The surface this nanobody covers is mostly helical, with a little loop alongside, and belongs to an HxlR family transcriptional regulator from Prevotella. All structures and binding outcomes described here come from computation, not from experimental measurement.

The target sequence: MVTDPLFPTCPIRNVLARICRPDTLWIIQLLGASGSKGYNTLLRDVPESELSDSLQVLIQDEIITEKAGKYALSTTGKELFPLVTSLITWCNEHLN

The starting nanobody: QLQLVESGGGLVQAGGSMRLSCAASRNVEFDRVGWHRQAPGKQRELVAKIRSSKLDYADSVKGRFTISRDNTKNTVYLQMNSLKVEDTAVYYCAAENIVMGRSYWGQGTQVTVSS

This is the structural model for those sequences.
């Protein structure tokens, strides 16, 4: 589990440290918006050097599942997805 | 990676209308998408951009140009009305993915407005 070194017991900061990587957030968004995807499809958007590690983190945290070579949001991941979508939308509208 | 292909450019008389299309290789609902243009001897400038529910337009095109997106077709449009000779430029489709920190550009389509 990745923790914030300044606030190691803060659940919110620890969740942000895990999911606020660019590739992790984008993987959650892709799977929520489009459904299950295979590794090679995800390589179109996420560099291979980062993709395997990010998938492992997401599987370990039970945010995604793997079945028959495809990755999909878990029940937990599906609950998280609208929050990720809202954050991306807000950032698109308000930040430069 | 994300590919963007423009179409719809060409020659049009001043006062006329034209619609540009930008086909994206994936859904771009959660990207910032838009159009830039570059006239000869000038710097590329923003024309119009979609930021989720917000639309941005350059002052020079407000009221004449309309940007839109059809997410079911992964296509971004620029409707250009009341065209002026000064609208003559190469028009580029662009997308910015703020999550991955990446920008993508099409190869451009020429729009020429004759008087």
């Amino acid at each position: 589990m990745v923790t914030d070194p300044l606030f190691p017991t803060c659940p919110i900061r620890n969740v942000l440290a895990r999911i606020c990587r660019p590739d992790t957030l984008w993987i959650i968004q892709l799977l929520g918006a489009s459904g299950s995807k295979g590794y090679n499809t995800l390589l179109r958007d996420v560099p291979e050097s980062e993709l395997s590690d990010s998938l492992q983190v997401l599987i370990q945290d039970e945010i995604i599942t793997e079945k028959a070579g495809k990755y999909a949001l878990s029940t937990t991941g599906k609950e998280l997805f609208p929050l990720v979508t809202s954050l991306i939308t807000w950032c698109n509208e308000h930040l430069n | 990676q994300l590919q963007l292909v423009e179409s719809g450019g060409g020659l049009v008389q001043a006062g006329g209308s034209m619609r540009l299309s930008c086909a994206a290789s994936r859904n771009v609902e959660f990207d910032r998408v838009g159009w830039h243009r570059q006239a000869p001897g000038k710097q590329r400038e923003l024309v119009a951009k979609i930021r989720s529910s917000k639309l941005d337009y350059a002052d020079s095109v407000k009221g004449r140009f309309t940007i839109s997106r059809d997410n079911t077709k992964n296509t971004v449009y620029l409707q250009m009305n009341s065209l002026k000779v000064e609208d003559t430029a190469v028009y580029y489709c662009a997308a910015e993915n703020i999550v991955m920190g990446r920008s993508y550009w099409g190869q451009g389509t020429q729009v020429t407005v004759s008087s």

Numbering is sequential along each chain rather than an antibody scheme. At the start, the binder's CDR1 and CDR3 gather around target Trp26 and extend to the target's C-terminal helix, where CDR2 meets target Glu93. Binder Arg26 forms a salt bridge with target Asp45. Each step makes one or more substitutions in the incumbent, the best design so far, and is judged against it.

Step 1 is p.Val28Ile/p.Val99Ile, and predicted affinity is essentially unchanged. Binder position 28 has no stable contact with either side chain. Binder Ile99 lies against target Pro22, Leu25, Trp26 and Ile88, just as valine does, so this hydrophobic patch seems to accept an extra carbon without rewarding it. A few new contacts appear elsewhere, but the starting design remains the incumbent.

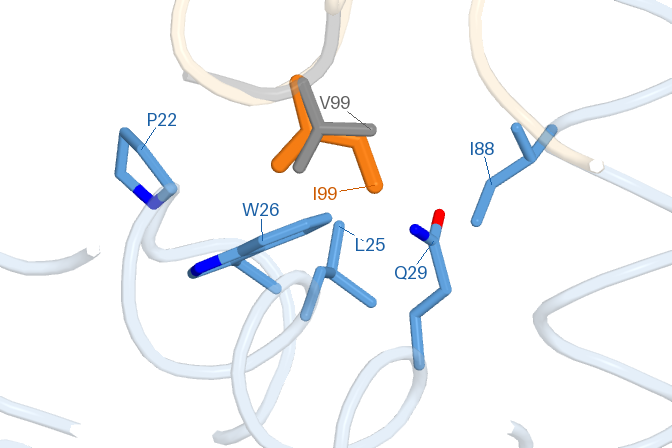
The p.Val99Ile substitution, with the old side chain gray, the new one orange, and target Pro22, Leu25, Trp26 and Ile88 blue. Here and below, any dashes link polar atoms that lie close in one sampled model; the discussion ignores those that don't recur across predictions.

With p.Phe30Gln/p.Ile98Ser in step 2, predicted affinity decreases. Binder Gln30 still touches target Trp26 and Gln29, trades Thr85 for Ile88, and hydrogen bonds to Thr89. Binder Ser98 replaces packing against target Cys91 and Asn92 with a hydrogen bond to Asn92. The new polar bonds probably fail to repay the lost nonpolar surface, though either substitution could be responsible.

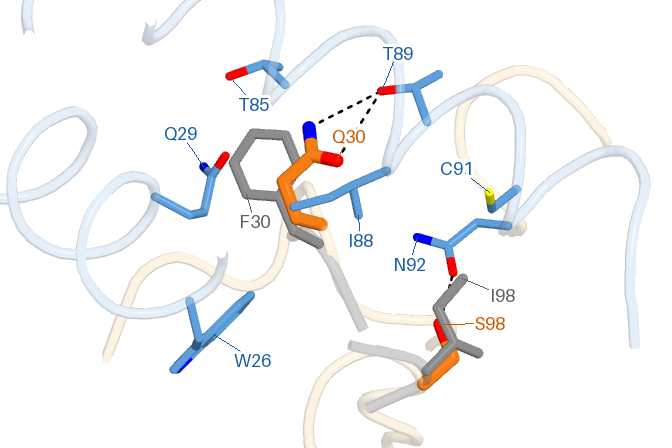
The p.Phe30Gln/p.Ile98Ser pair beside target Trp26, Gln29, Thr89, Cys91 and Asn92.

Step 3 tries p.Val99Leu alone, and predicted affinity stays about level. Leucine covers the same four target residues as valine, while binder Phe30 picks up target Ile88 and binder Arg102 leaves target Pro47. The patch appears to make little distinction among these branched aliphatic side chains, and the incumbent keeps its valine.

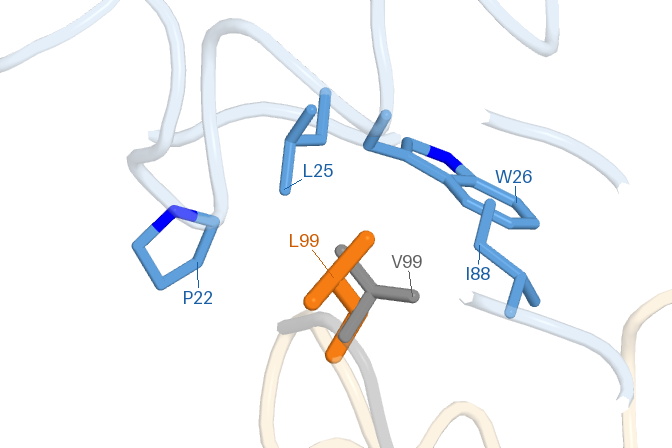
The p.Val99Leu substitution among target Pro22, Leu25, Trp26 and Ile88.

In step 4, p.Arg51Tyr/p.Met100Phe brings a large decrease in predicted affinity. In the incumbent, Arg51 hydrogen bonds to the backbone of target Glu93, and Met100 rests on target Asp23 and Trp26. The variant cannot be placed reliably, so its contacts are unknown. Rigid rings may fit poorly where two flexible chains sit.

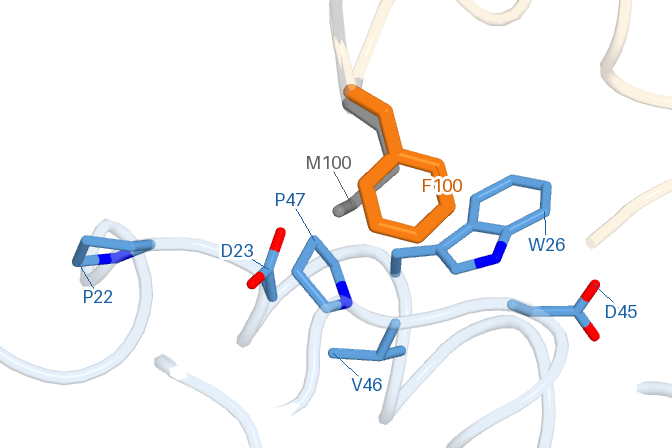
The p.Met100Phe substitution near target Pro22, Asp23, Trp26 and Pro47.

Step 5, p.Phe30Val/p.Lys54Phe, decreases predicted affinity. It removes the binder ring that touches target Trp26, Gln29 and Thr85, along with the lysine lying against target Glu93. Losing a positive charge beside that glutamate could matter, but with no dependable model of the complex, the two effects cannot be separated.

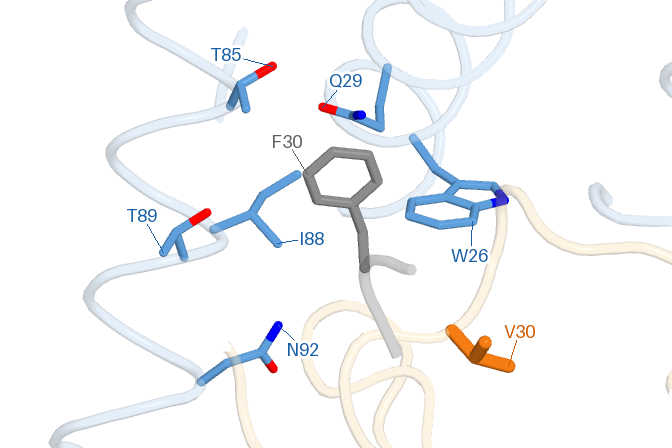
The p.Phe30Val substitution, overlaid on the earlier design's pose, with target Trp26, Gln29 and Thr85.

For p.Arg26Tyr/p.Ser52Leu, step 6, predicted affinity decreases sharply. Tyrosine cannot reproduce the salt bridge from binder Arg26 to target Asp45, and leucine adds nonpolar bulk where binder Ser52 sits against target Glu93. Both are plausible costs, although the variant's binding geometry is too uncertain to confirm either.

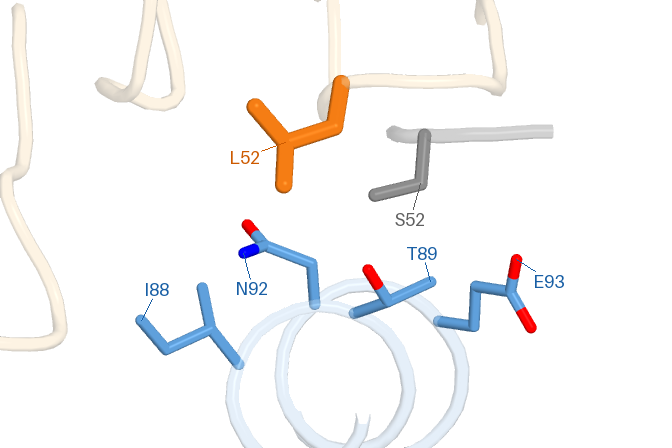
The p.Ser52Leu substitution next to target Ile88, Thr89, Asn92 and Glu93.

Step 7 introduces p.Arg32Lys/p.Arg51Asn, with little change in predicted affinity. Binder Arg32 hydrogen bonds to the backbone of target Cys91, Asn92 and Leu95, whereas lysine only grazes target Asn96. Binder Asn51 bonds to target Asn92 instead of Glu93. New contacts, including a bond from binder Lys54 to the target Asn96 backbone, may offset the losses. The incumbent retains both arginines.

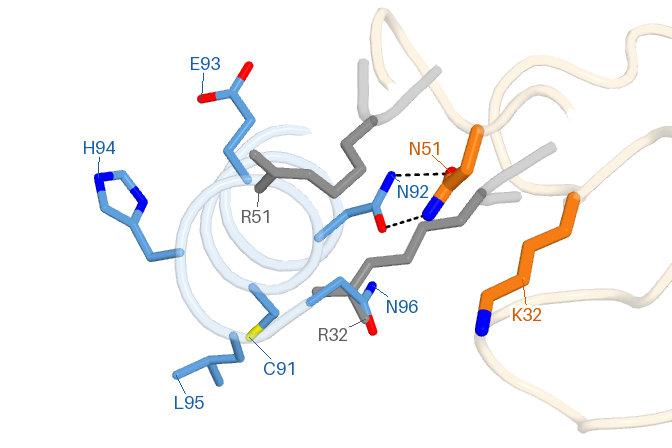
The p.Arg32Lys/p.Arg51Asn pair along target Cys91 through Asn96.

Step 8 makes p.Phe30Val/p.Asp31Tyr, and predicted affinity increases, so this becomes the incumbent. Binder Val30 gives up target Thr85 but keeps Trp26, Gln29 and its backbone bond to Asn92. Binder Tyr31 packs against target Trp26, which the aspartate hardly reaches. Elsewhere, binder Ser52 gains target Thr89, and binder Arg102 moves from target Pro47 to the Asp45 backbone. An aromatic neighbour plausibly suits the indole better than a carboxylate does, but neither substitution is tested alone.

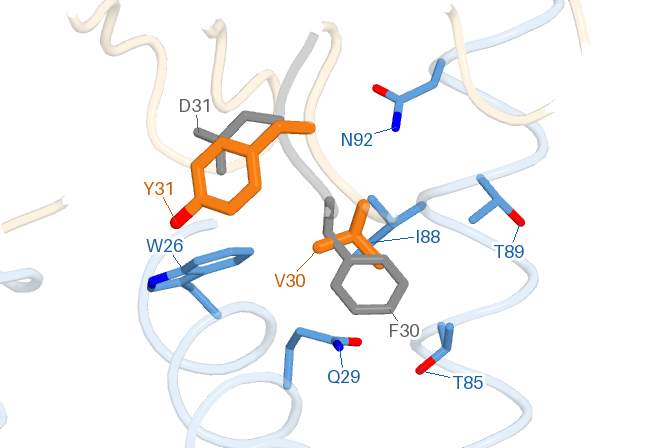
The p.Phe30Val/p.Asp31Tyr pair with target Trp26, Gln29, Thr85 and Asn92.

After p.Met100His in step 9, predicted affinity decreases. Binder Met100 spans target Pro22, Asp23 and Trp26, while histidine holds only the tryptophan. The flexible, nonpolar methionine likely follows this surface better than a compact polar ring can.

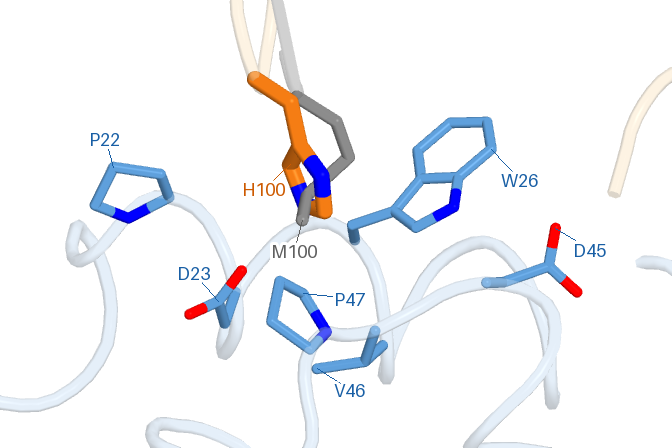
The p.Met100His substitution beside target Pro22, Asp23 and Trp26.

Step 10 is p.Val30Phe/p.Ser53Lys, and the result is a decrease in predicted affinity. The restored phenylalanine adds target Thr85 and Ile88 to its contacts. Binder Lys53, however, scarcely meets target Glu93, which serine bonds through both backbone and side chain. That loss may outweigh the added packing, and it shows that an opposite charge nearby does not guarantee a salt bridge.

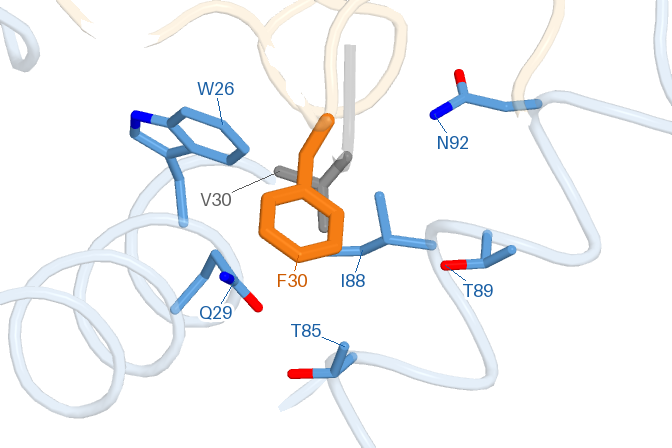
The p.Val30Phe substitution with target Trp26, Gln29, Thr85 and Ile88.

In step 11, p.Ile98Lys/p.Val99Asp decreases predicted affinity. Binder Asp99 touches and hydrogen bonds to target Trp26 but abandons Pro22, Leu25 and Ile88. Binder Lys98 leaves target Cys91 and Asn92 for the Asn96 backbone, and the salt bridge to target Asp45 also disappears. Charged groups are costly to strip of water, which probably makes them poor replacements at these packing positions.

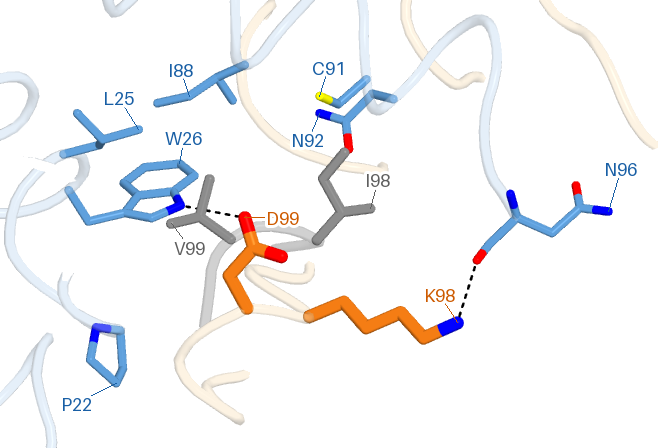
The p.Ile98Lys/p.Val99Asp pair amid target Pro22, Leu25, Trp26, Ile88, Asn92 and Asn96.

Step 12 tests p.Asn97Phe, and predicted affinity decreases steeply. Binder Asn97 sits against target Trp26, and no trustworthy pose emerges with phenylalanine in its place. There may simply be too little room for a ring on this side of the tryptophan.

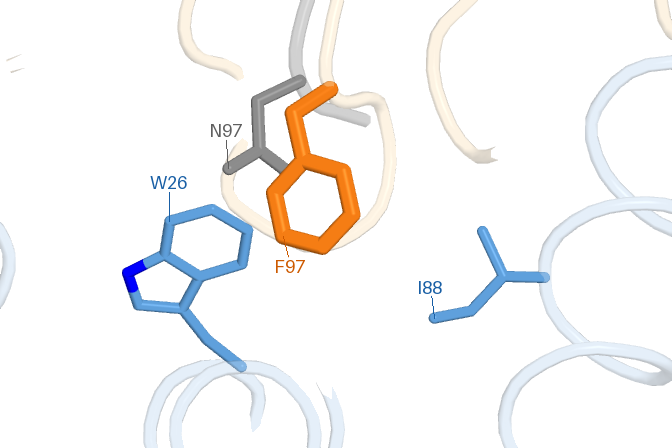
The p.Asn97Phe substitution near target Trp26 and Ile88.

With p.Arg51Gln/p.Ser53Gly, step 13 gives a large decrease in predicted affinity. Binder Gln51 keeps the arginine's bond to the target Asn92 backbone but loses Glu93, and binder Gly53 makes neither of the serine's bonds to that glutamate. Releasing target Glu93 from two positions at once is the likely cost.

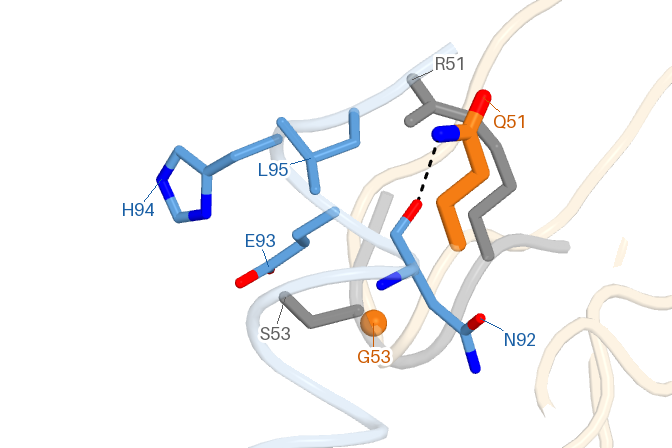
The p.Arg51Gln/p.Ser53Gly pair alongside target Asn92, Glu93, His94 and Leu95.

Step 14, p.Ser52Thr, increases predicted affinity and is carried forward. Binder Thr52 keeps the serine's packing against target Thr89 and Glu93, and adds hydrogen bonds to the Thr89 backbone and, from its own backbone, to Glu93. Binder Arg51 and Lys54 gain bonds to target Asn96 and Glu93, respectively. Threonine retains the hydroxyl, and its beta branch may steady the loop in a shape suited to these bonds.

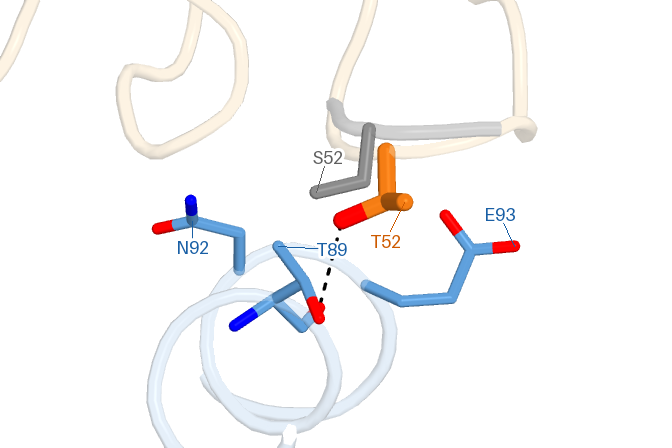
The p.Ser52Thr substitution beside target Thr89, Asn92 and Glu93.

For p.Asn97Met in step 15, predicted affinity decreases greatly. Methionine still touches target Trp26, but other contacts go: binder Val99 loses target Leu25, and binder Arg32 and Arg51 lose bonds to target Cys91 and Asn96. Together with the phenylalanine result, this suggests that a larger, nonpolar side chain here disturbs the surrounding fit.

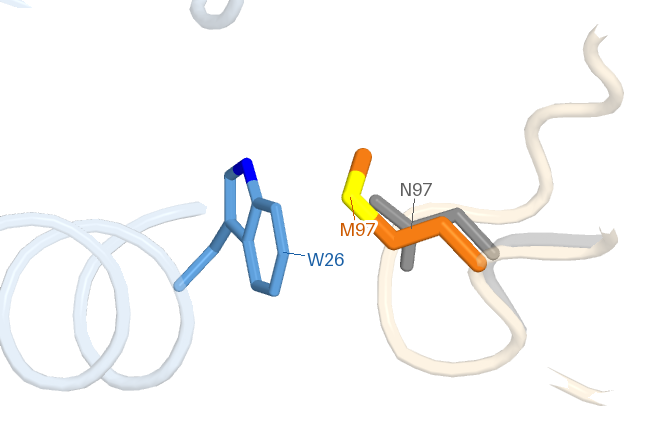
The p.Asn97Met substitution with target Trp26.

Step 16 combines p.Val99Leu/p.Arg102Glu; predicted affinity increases, and the variant takes over as incumbent. Binder Leu99 touches the same patch as valine. Binder Glu102 has no lasting contact where arginine bonds to the target Asp45 backbone, and binder Arg32 loses its bond to target Cys91. These contacts do not explain the gain. Leucine alone is neutral in step 3, which hints at the glutamate, but that comparison has a different background.

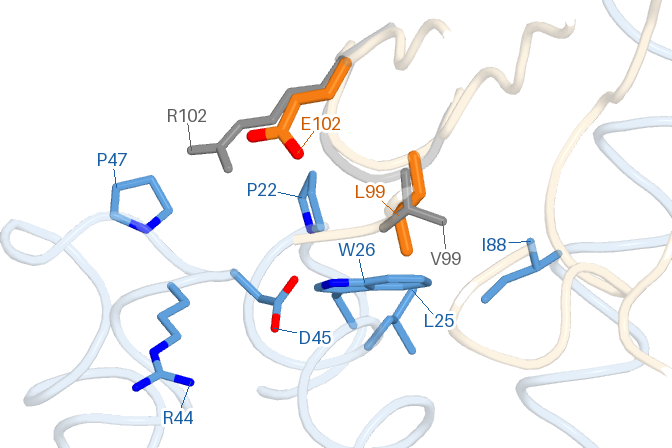
The p.Val99Leu/p.Arg102Glu pair with target Pro22, Leu25, Trp26, Arg44, Asp45 and Ile88.

In step 17, p.Arg32Trp/p.Ser53Asn decreases predicted affinity by a wide margin. The incumbent uses Arg32 to bond to the backbone of target Asn92 and Leu95, and Ser53 to hold target Glu93. The variant has no reliable placement, so I can only infer that the bulky indole, the longer amide or both upset this polar network.

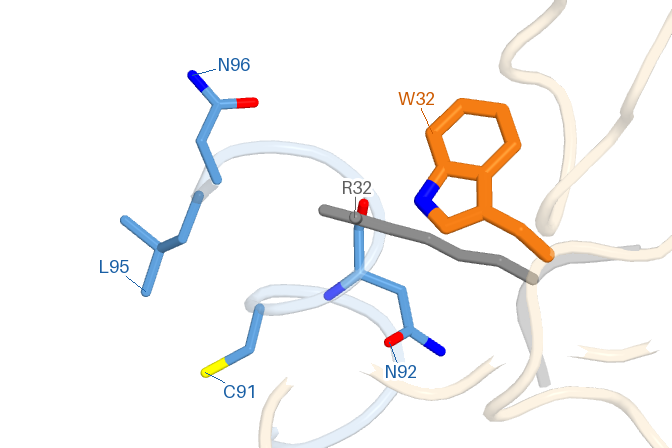
The p.Arg32Trp substitution, overlaid on the earlier design's pose, with target Cys91, Asn92, Leu95 and Asn96.

Step 18 is p.Leu99Val/p.Met100Val, and predicted affinity decreases. Binder position 99 keeps all its partners, while binder Val100 reaches target Pro22 and Trp26 but no longer Asp23. Shortening the methionine is the likelier cause, in line with the histidine result, although reverting the leucine may contribute.

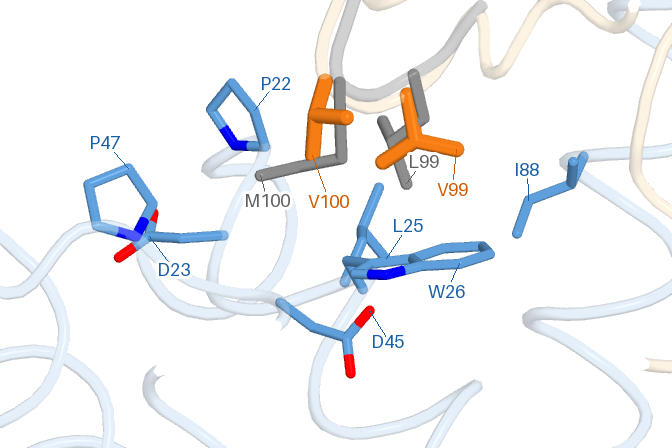
The p.Leu99Val/p.Met100Val pair among target Pro22, Asp23, Leu25, Trp26 and Ile88.

The best design overall is the incumbent from step 16, which carries p.Phe30Val/p.Asp31Tyr/p.Ser52Thr/p.Val99Leu/p.Arg102Glu. Its predicted affinity is far above that of the start, and its interface is modelled with confidence.

Its sequence: QLQLVESGGGLVQAGGSMRLSCAASRNVEVYRVGWHRQAPGKQRELVAKIRTSKLDYADSVKGRFTISRDNTKNTVYLQMNSLKVEDTAVYYCAAENILMGESYWGQGTQVTVSS

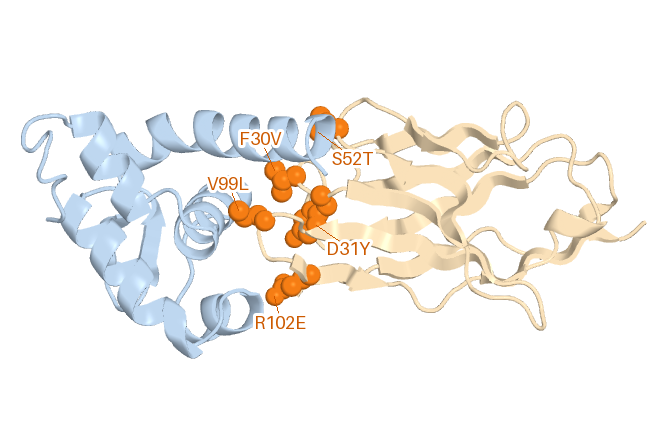
The whole final complex, with the target pale blue, the binder pale orange, and side chains that differ from the start as orange spheres.

The predictions favor a binder that treats two parts of this target differently. Around target Trp26, they favor nonpolar packing: binder Val30 together with Tyr31, a branched aliphatic residue at 99 for the patch of target Pro22, Leu25 and Ile88, and a long, flexible methionine at binder position 100. Binder Asn97 is the exception and is best kept small and polar, since both larger hydrophobic replacements fare much worse.

At the target's C-terminal end, the predictions favor hydrogen bonding, especially to target Glu93 from binder Thr52 and Ser53, both small hydroxyl residues, with binder Ile98 packing nearby. Binder Arg32 and Arg51 donate bonds to the target backbone, though lysine and asparagine together are tolerated there. Binder Arg26 looks worth keeping for its salt bridge to target Asp45, whereas binder position 102 needs no direct contact.

The changes to avoid are added bulk at binder position 97 and a shorter or ring-shaped side chain at 100. On the weaker evidence of paired substitutions, the predictions also disfavor charges at binder positions 98 and 99, aromatic residues in place of Arg26, Arg32 or Arg51, and any of the tested replacements for Ser53.